# Editing a nanobody against a DUF2007 domain protein

We start with a nanobody that sits across strands and loops of a DUF2007 domain-containing protein from Nitriliruptor sp. All structures and binding effects here are predicted by computation, with none measured in a laboratory.

Target: MLEQPEREQQRVVVIASDQAQADLLVAALQASGIPAAATITTVRLGHEWVQGHAVSVTATDEGLALALLRDLGAPPPPSTDDDPTRR

Starting nanobody: EVQLQESGGGLVQAGGSLRLSCAASGSTLSLYDSGWYRQAPGKQREVVAVIGSDGDTGYVDSVKGRFTISRDNAKNTVYLQMNSLKPEDTAVYYCNVSRTGKGYTIEWGKGTLVTVSS

A model of the two together, with the target as the first chain:
Amino acid sequence: MLEQPEREQQRVVVIASDQAQADLLVAALQASGIPAAATITTVRLGHEWVQGHAVSVTATDEGLALALLRDLGAPPPPSTDDDPTRR
Amino acid sequence: EVQLQESGGGLVQAGGSLRLSCAASGSTLSLYDSGWYRQAPGKQREVVAVIGSDGDTGYVDSVKGRFTISRDNAKNTVYLQMNSLKPEDTAVYYCNVSRTGKGYTIEWGKGTLVTVSS
Repeated sequence: MLEQPEREQQRVVVIASDQAQADLLVAALQASGIPAAATITTVRLGHEWVQGHAVSVTATDEGLALALLRDLGAPPPPSTDDDPTRR
Repeated sequence: EVQLQESGGGLVQAGGSLRLSCAASGSTLSLYDSGWYRQAPGKQREVVAVIGSDGDTGYVDSVKGRFTISRDNAKNTVYLQMNSLKPEDTAVYYCNVSRTGKGYTIEWGKGTLVTVSS
């Protein structure tokens, strides 16, 4: 009976433009031993809202996942500064 | 971490209205982009409406003019006012929040069912 909950923060490592691409990236990460999942999201891109498919891993795996995705030619995750403390 | 609870779903006749609520706890919604999504049986979840931390909104074309997303920061709640409902709007509606900047994250609510009868 394992009663130790493990809370790992999830980190989005890439946002794919369609579900098929997200599924392939999840499969590639899982094949390398990195648990990964995808979910729909919406992000601001310039002046419009764009639907995407966020691929996430645990914070522990983030560095390895980003390195693998870079080797596969996947774009880096979006980095938008939406910090509400800027005032 | 933020936790979300949707409410306001139910059965309504075509042409009717419903107001969905997404109450947040554990953080303030003004720090987040928020959205409403829906999933009909056997279909993929799709975006319905979004509201940014800055208050900017976006809608999928099929709901423009009928649905309005809004946020009440004092109540820490995001709303979706749905007017002129059609049977095609039948789905489980989910709210989410996402936070940009350092580390992109996404949190989902559990969903509320909306059924629009003809």

Numbering runs sequentially along each chain, without an antibody scheme. The nanobody's CDR2 meets target R44 through D54 and D56, while V50 and CDR1's D33 lie against target W49. In CDR3, Y104 pairs its backbone with target V12, and T100 touches target T80. Framework residues Y37, R45 and W108 gather around target I40. This design is our first incumbent, the best so far, against which edits are judged.

## Trial 1: D56T/Y104K/I106Q

Written out, this is D56->T/Y104->K/I106->Q, and it ranks lower than the incumbent. The new complex cannot be placed reliably, so we reason from what is removed. D56 gives up its salt bridge to target R44. Y104 lies against target V12, I15 and V43, greasy surroundings that may suit lysine poorly, and I106, on target T41, turns polar.

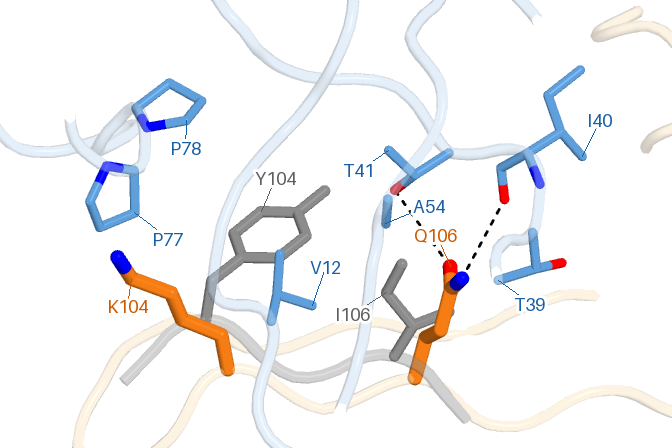
Binder edits Y104->K/I106->Q near target V12, I40 and T41, with old side chains gray, new ones orange and target residues blue. Dashes in these pictures mark polar contacts in a single prediction; some don't hold up in repeat predictions, and the text doesn't count them.

## Trial 2: D33->N/T100->K/Y104->V

The calculation strongly disfavors this set and leaves its pose uncertain. D33 loses its charge beside target W49, and a long lysine replaces the threonine on target T80. Valine at 104 is hydrophobic but perhaps too short to cover what tyrosine does.

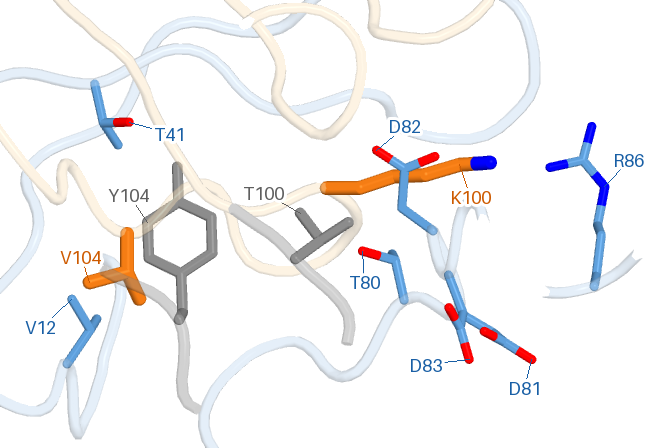
Y104->V/T100->K, laid onto the earlier design's pose, near target V12, T41 and T80.

## Trial 3: D33->M/I51->V/G101->N

This variant scores far below the incumbent, without a dependable pose. I51 only grazes target W49, and G101 only grazes target T80 and D82. The firmest contact at stake is D33 on target W49, but these contacts do not explain so large a drop.

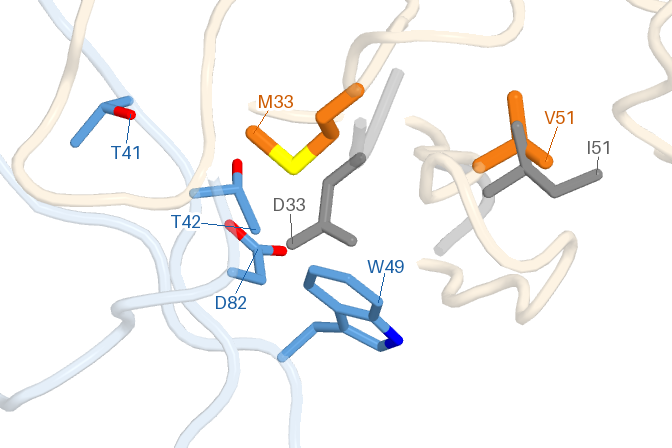
D33->M/I51->V near target T42 and W49.

## Trial 4: V50->W/D54->E/G58->P

Predicted binding is sharply reduced, and the placement is unreliable. V50 sits against target T42 and W49, where tryptophan may not fit, and proline at 58 could strain the backbone. Glutamate at 54 keeps the charge that pairs with target R44.

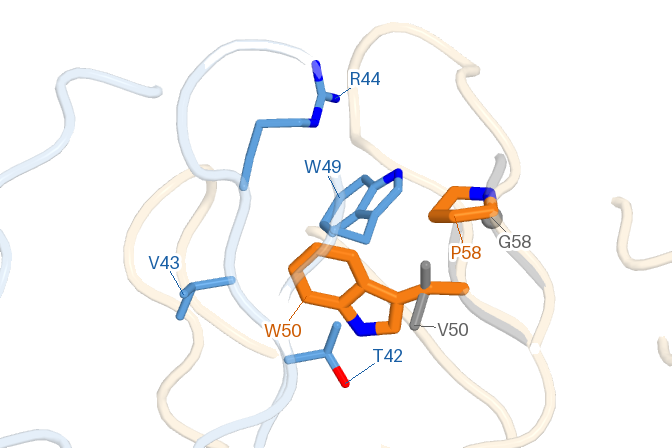
V50->W/G58->P, laid onto the earlier design's pose, near target T42, R44 and W49.

## Trial 5: V50->F/T100->N/I106->L

These edits rank far lower, with no trustworthy arrangement. Another large ring replaces V50, so crowding is again plausible. However, the side chains touching target T80 and T41 also change shape, and either could contribute.

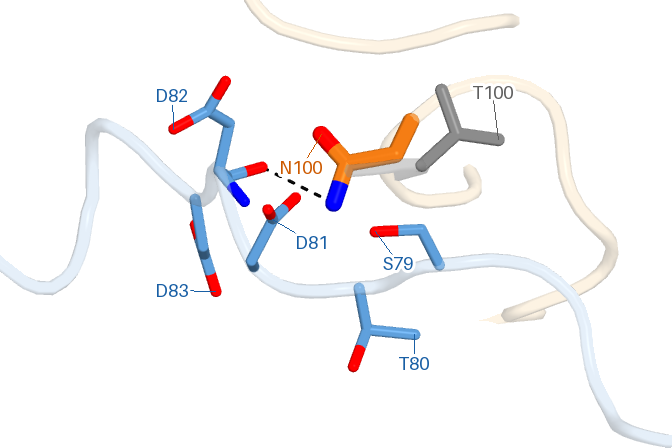
T100->N near target S79, T80 and D81.

## Trial 6: L31->V/Y104->M

Predicted binding is essentially unchanged, and the incumbent stays. Binder position 31 has no lasting contact either way. M104 keeps the backbone hydrogen bond to target V12 and still rests on V12 and I15, while losing the V43 contact and the hydrogen bond to T41. A long hydrophobic side chain apparently does enough here.

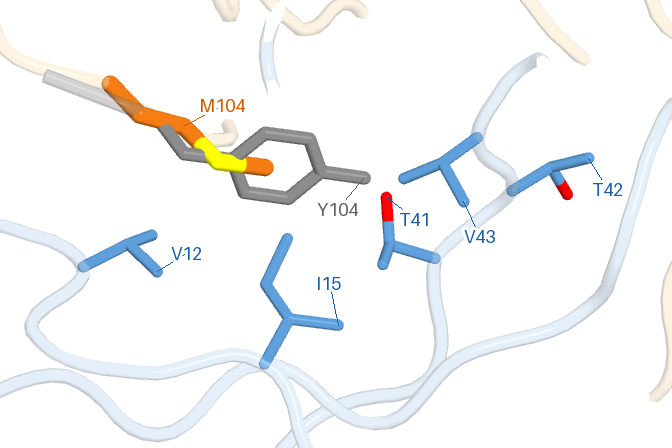
Y104->M near target V12, I15, T41 and V43.

## Trial 7: S53->T/G58->Y/S98->Q

The calculation favors this set, which becomes the incumbent. Where glycine hardly reaches target W49, Y58 lays an aromatic ring against it. Q98, longer than serine, hydrogen-bonds to target T41 and the backbone of T42. T53 makes no steady contact. Elsewhere, binder V47 gains target Q51 and I106 leaves target T41. Both the new ring and the new amide plausibly help.

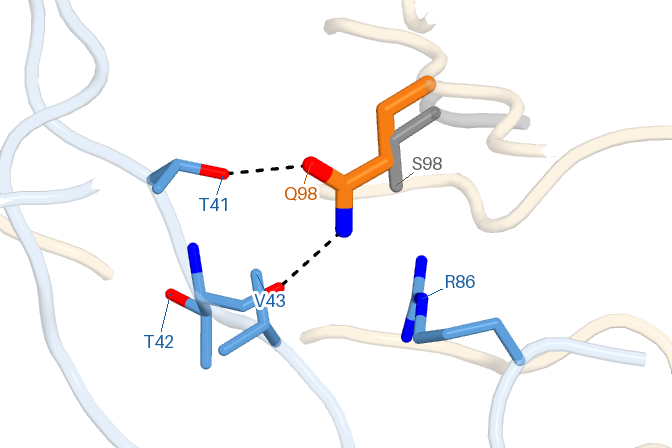
S98->Q near target T41, T42 and V43.

## Trial 8: G52->I/D54->E

This pair scores above the incumbent and is carried forward. G52 only brushes target W49, whereas isoleucine contacts W49, R44 and R86, probably filling empty space. The acid at 54 switches partners, from target R44 to a salt bridge with R86 and a hydrogen bond to the R87 backbone.

Binder T100 also gains hydrogen bonds to target T80. In exchange, D33 leaves target W49, V47 leaves Q51, and Y37 loses a hydrogen bond to T42. Since D54->E also appears in trial 4, we see that a poorly ranked set need not condemn each member.

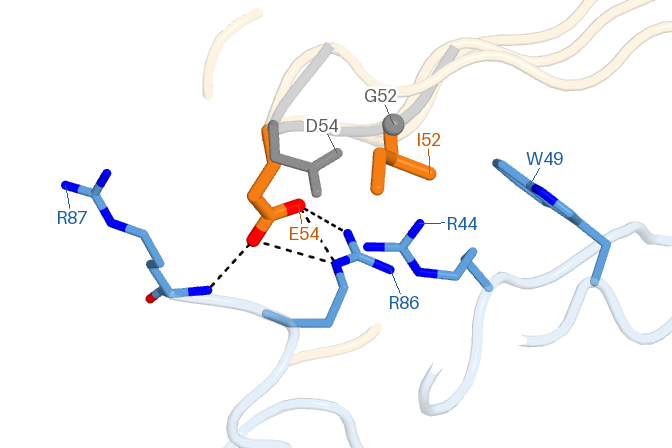
G52->I/D54->E near target R44, W49, R86 and R87.

## Trial 9: T57->I/G101->S/T105->Q

Predicted binding is improved, giving us a new incumbent. Q105 keeps threonine's contacts with target Q9 and R11 and adds a hydrogen bond to Q9, a possible source of the gain. S101 retains glycine's backbone hydrogen bond to target T80, and position 57 still only skims target W49.

The fit shifts too. Binder Y37, V47 and Y104 pick up target T41, T42 and V43 respectively, while Y37 and R45 release target I40 and V50 releases T42.

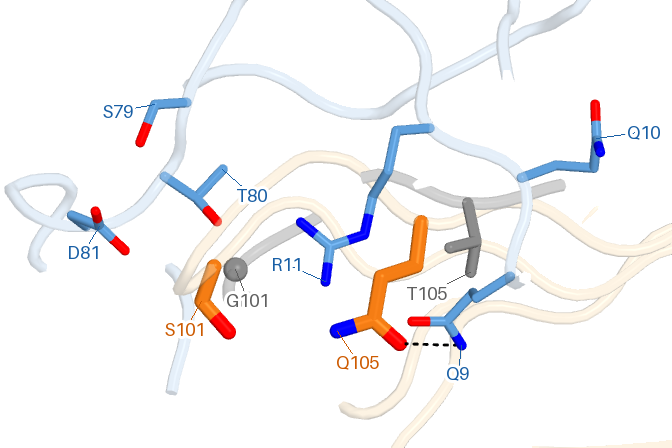
T105->Q/G101->S near target Q9, R11 and T80.

## Trial 10: D33->N/Y58->F/Q105->T

This combination ranks far lower, and its pose is in doubt. In the incumbent, D33 now forms a salt bridge with target R86, which neutral asparagine cannot make. Threonine at 105 probably gives up the hydrogen bond to target Q9, and the ring on target W49 loses its hydroxyl.

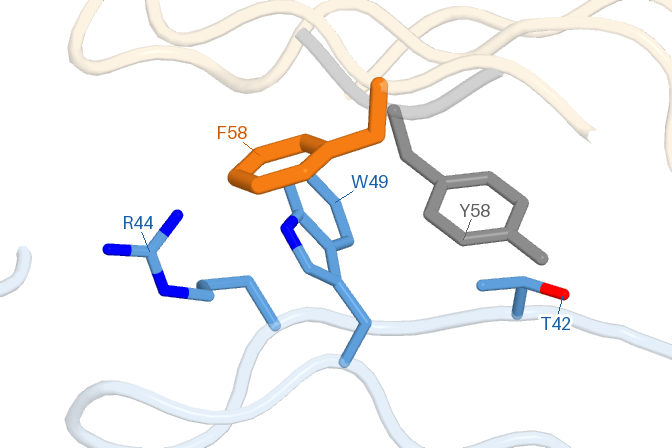
Y58->F, laid onto the earlier design's pose, near target T42, R44 and W49.

## Trial 11: Y32->V/Y58->R/Y104->F

The result falls far below the incumbent, with no reliable geometry. Y32 scarcely meets target Q9, and phenylalanine at 104 keeps a ring for target V12, I15, V43 and P78. Arginine at 58 may be the harsher change, replacing the ring on target W49 with a positive charge near target R44.

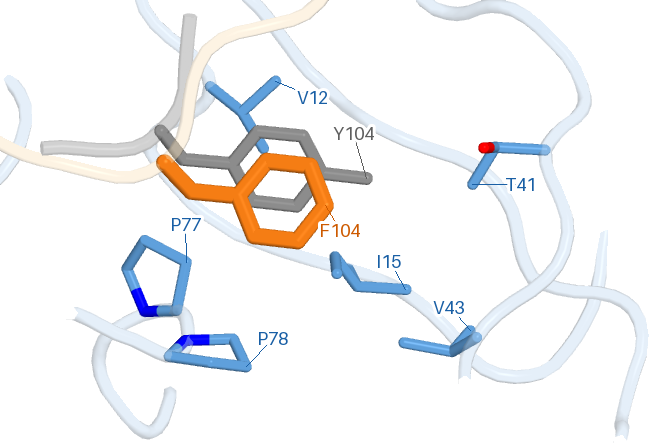
Y104->F near target V12, I15, V43 and P78.

## Trial 12: I52->F/E54->F/I106->L

These edits are heavily disfavored by the calculation, which cannot settle on a pose. Phenylalanine at 54 removes the salt bridge to target R86, and another at 52 may crowd target R44 and W49. I106, now against target Q10 and V12 and backbone-bonded to Q10, changes its branching.

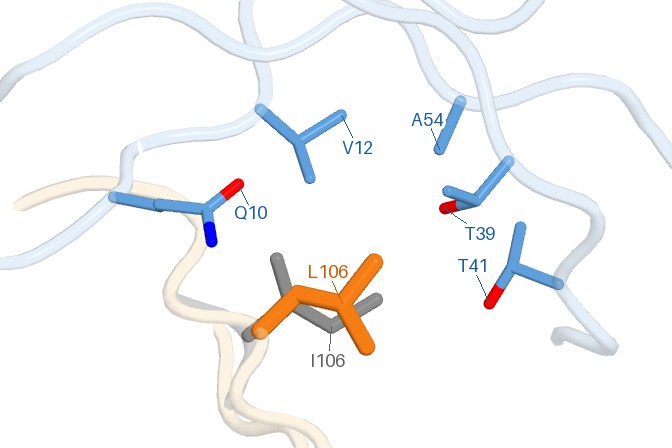
I106->L near target Q10, V12 and T41.

## Trial 13: T53->N/D56->Y/G103->T

Predicted binding drops steeply, and the placement is uncertain. T53 lightly touches target R86 and R87, and G103 has no steady contact, though its flexibility could matter. The clearest loss is D56's salt bridge to target R44, also removed in trial 1.

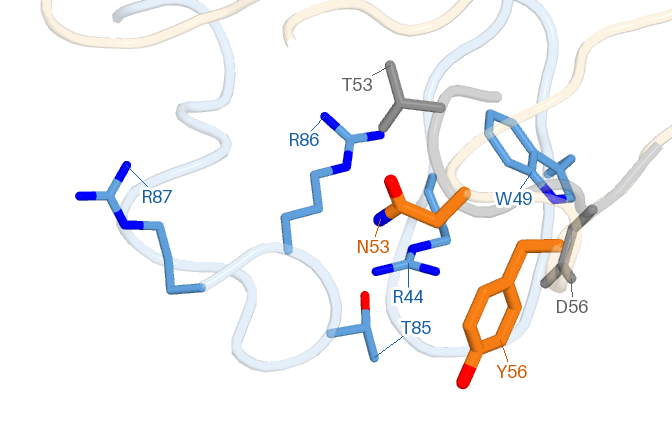
D56->Y/T53->N near target R44, W49, R86 and R87.

## Trial 14: V50->S/Y104->E

The pair scores far below the incumbent and yields no dependable pose. Serine offers target W49 less nonpolar surface than valine, and glutamate brings a charge to the patch around target V12, I15 and V43. Both plausibly spoil hydrophobic contacts.

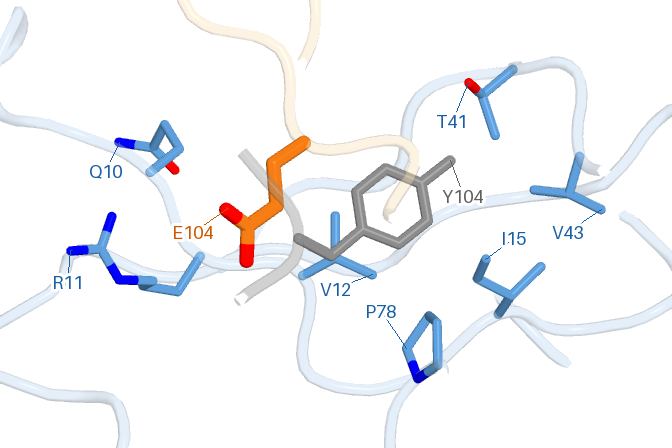
Y104->E near target V12, I15, V43 and P78.

## Trial 15: D33->W/Y58->F

This variant ranks much lower, its arrangement unresolved. Tryptophan adds bulk and removes the salt bridge to target R86. Y58->F looks mild against target W49, but as in trial 10 it accompanies a change at D33, so we cannot separate their effects.

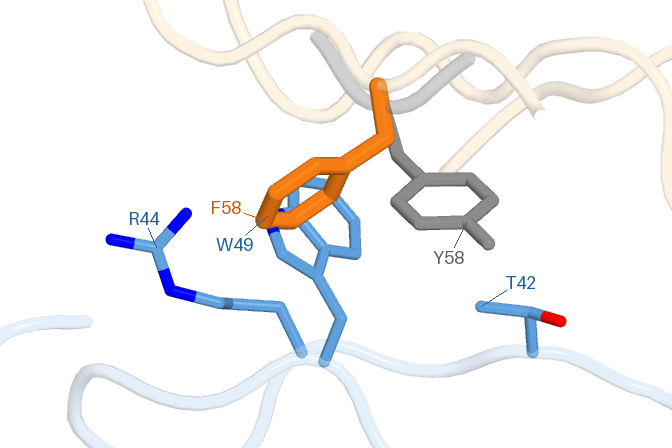
Y58->F, laid onto the earlier design's pose, beside target W49, with T42 and R44 also drawn.

## Trial 16: I57->N/Y58->K/N96->D

Predicted binding is greatly reduced, with no reliable pose. I57 and N96 make only glancing contacts, with target W49 and T41 respectively. Lysine at 58 removes the ring on target W49 and, like arginine, may be unwelcome near target R44.

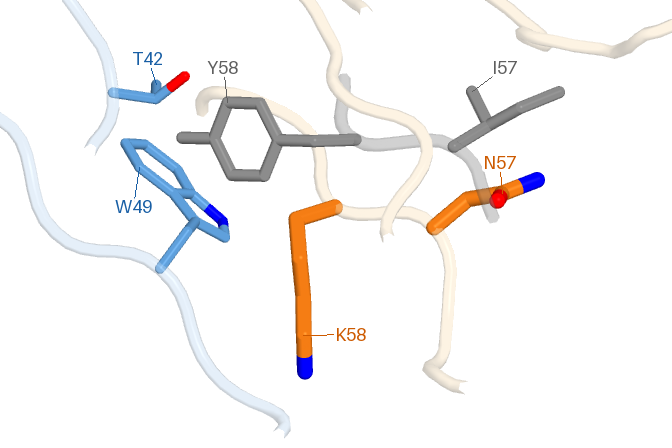
Y58->K/I57->N near target T42 and W49.

## What this target wants

The best design comes from trial 9 and carries S53->T/G58->Y/S98->Q, G52->I/D54->E and T57->I/G101->S/T105->Q. It ranks far higher than the start, with a confidently predicted interface.

Final nanobody: EVQLQESGGGLVQAGGSLRLSCAASGSTLSLYDSGWYRQAPGKQREVVAVIITEGDIYYVDSVKGRFTISRDNAKNTVYLQMNSLKPEDTAVYYCNVQRTSKGYQIEWGKGTLVTVSS

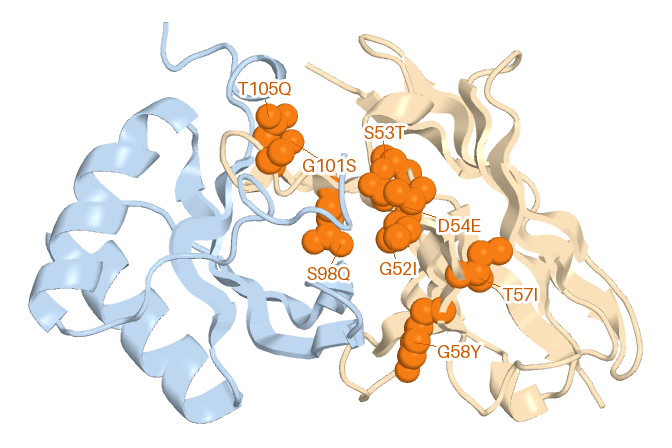
The whole final complex, with the target pale blue, the binder pale orange and side chains that differ from the start as orange spheres.

The predictions favor acids facing the target's arginines: binder D33 and E54 for R86, and D56 for R44. Around target W49, they favor moderate aliphatic side chains at binder positions 50 and 52 and tyrosine at 58. The patch at target V12 and I15 suits a large hydrophobic residue at 104, with tyrosine retained and methionine tolerated in the starting design.

Hydrogen bonds complete the modelled fit. Binder Y104 and I106 pair backbones with target V12 and Q10, and positions 100 to 102 hold target T80 and D81. Glutamines at 98 and 105 reach the target's T42 backbone and Q9, while framework Y37 and Q44 bond to target T42 and Q19.

Because every trial combines edits, the cautions are inferences. The predictions argue against removing those acids, placing bulky rings at 50 or 52, shrinking 50 to serine, or putting a charge at 58 or 104.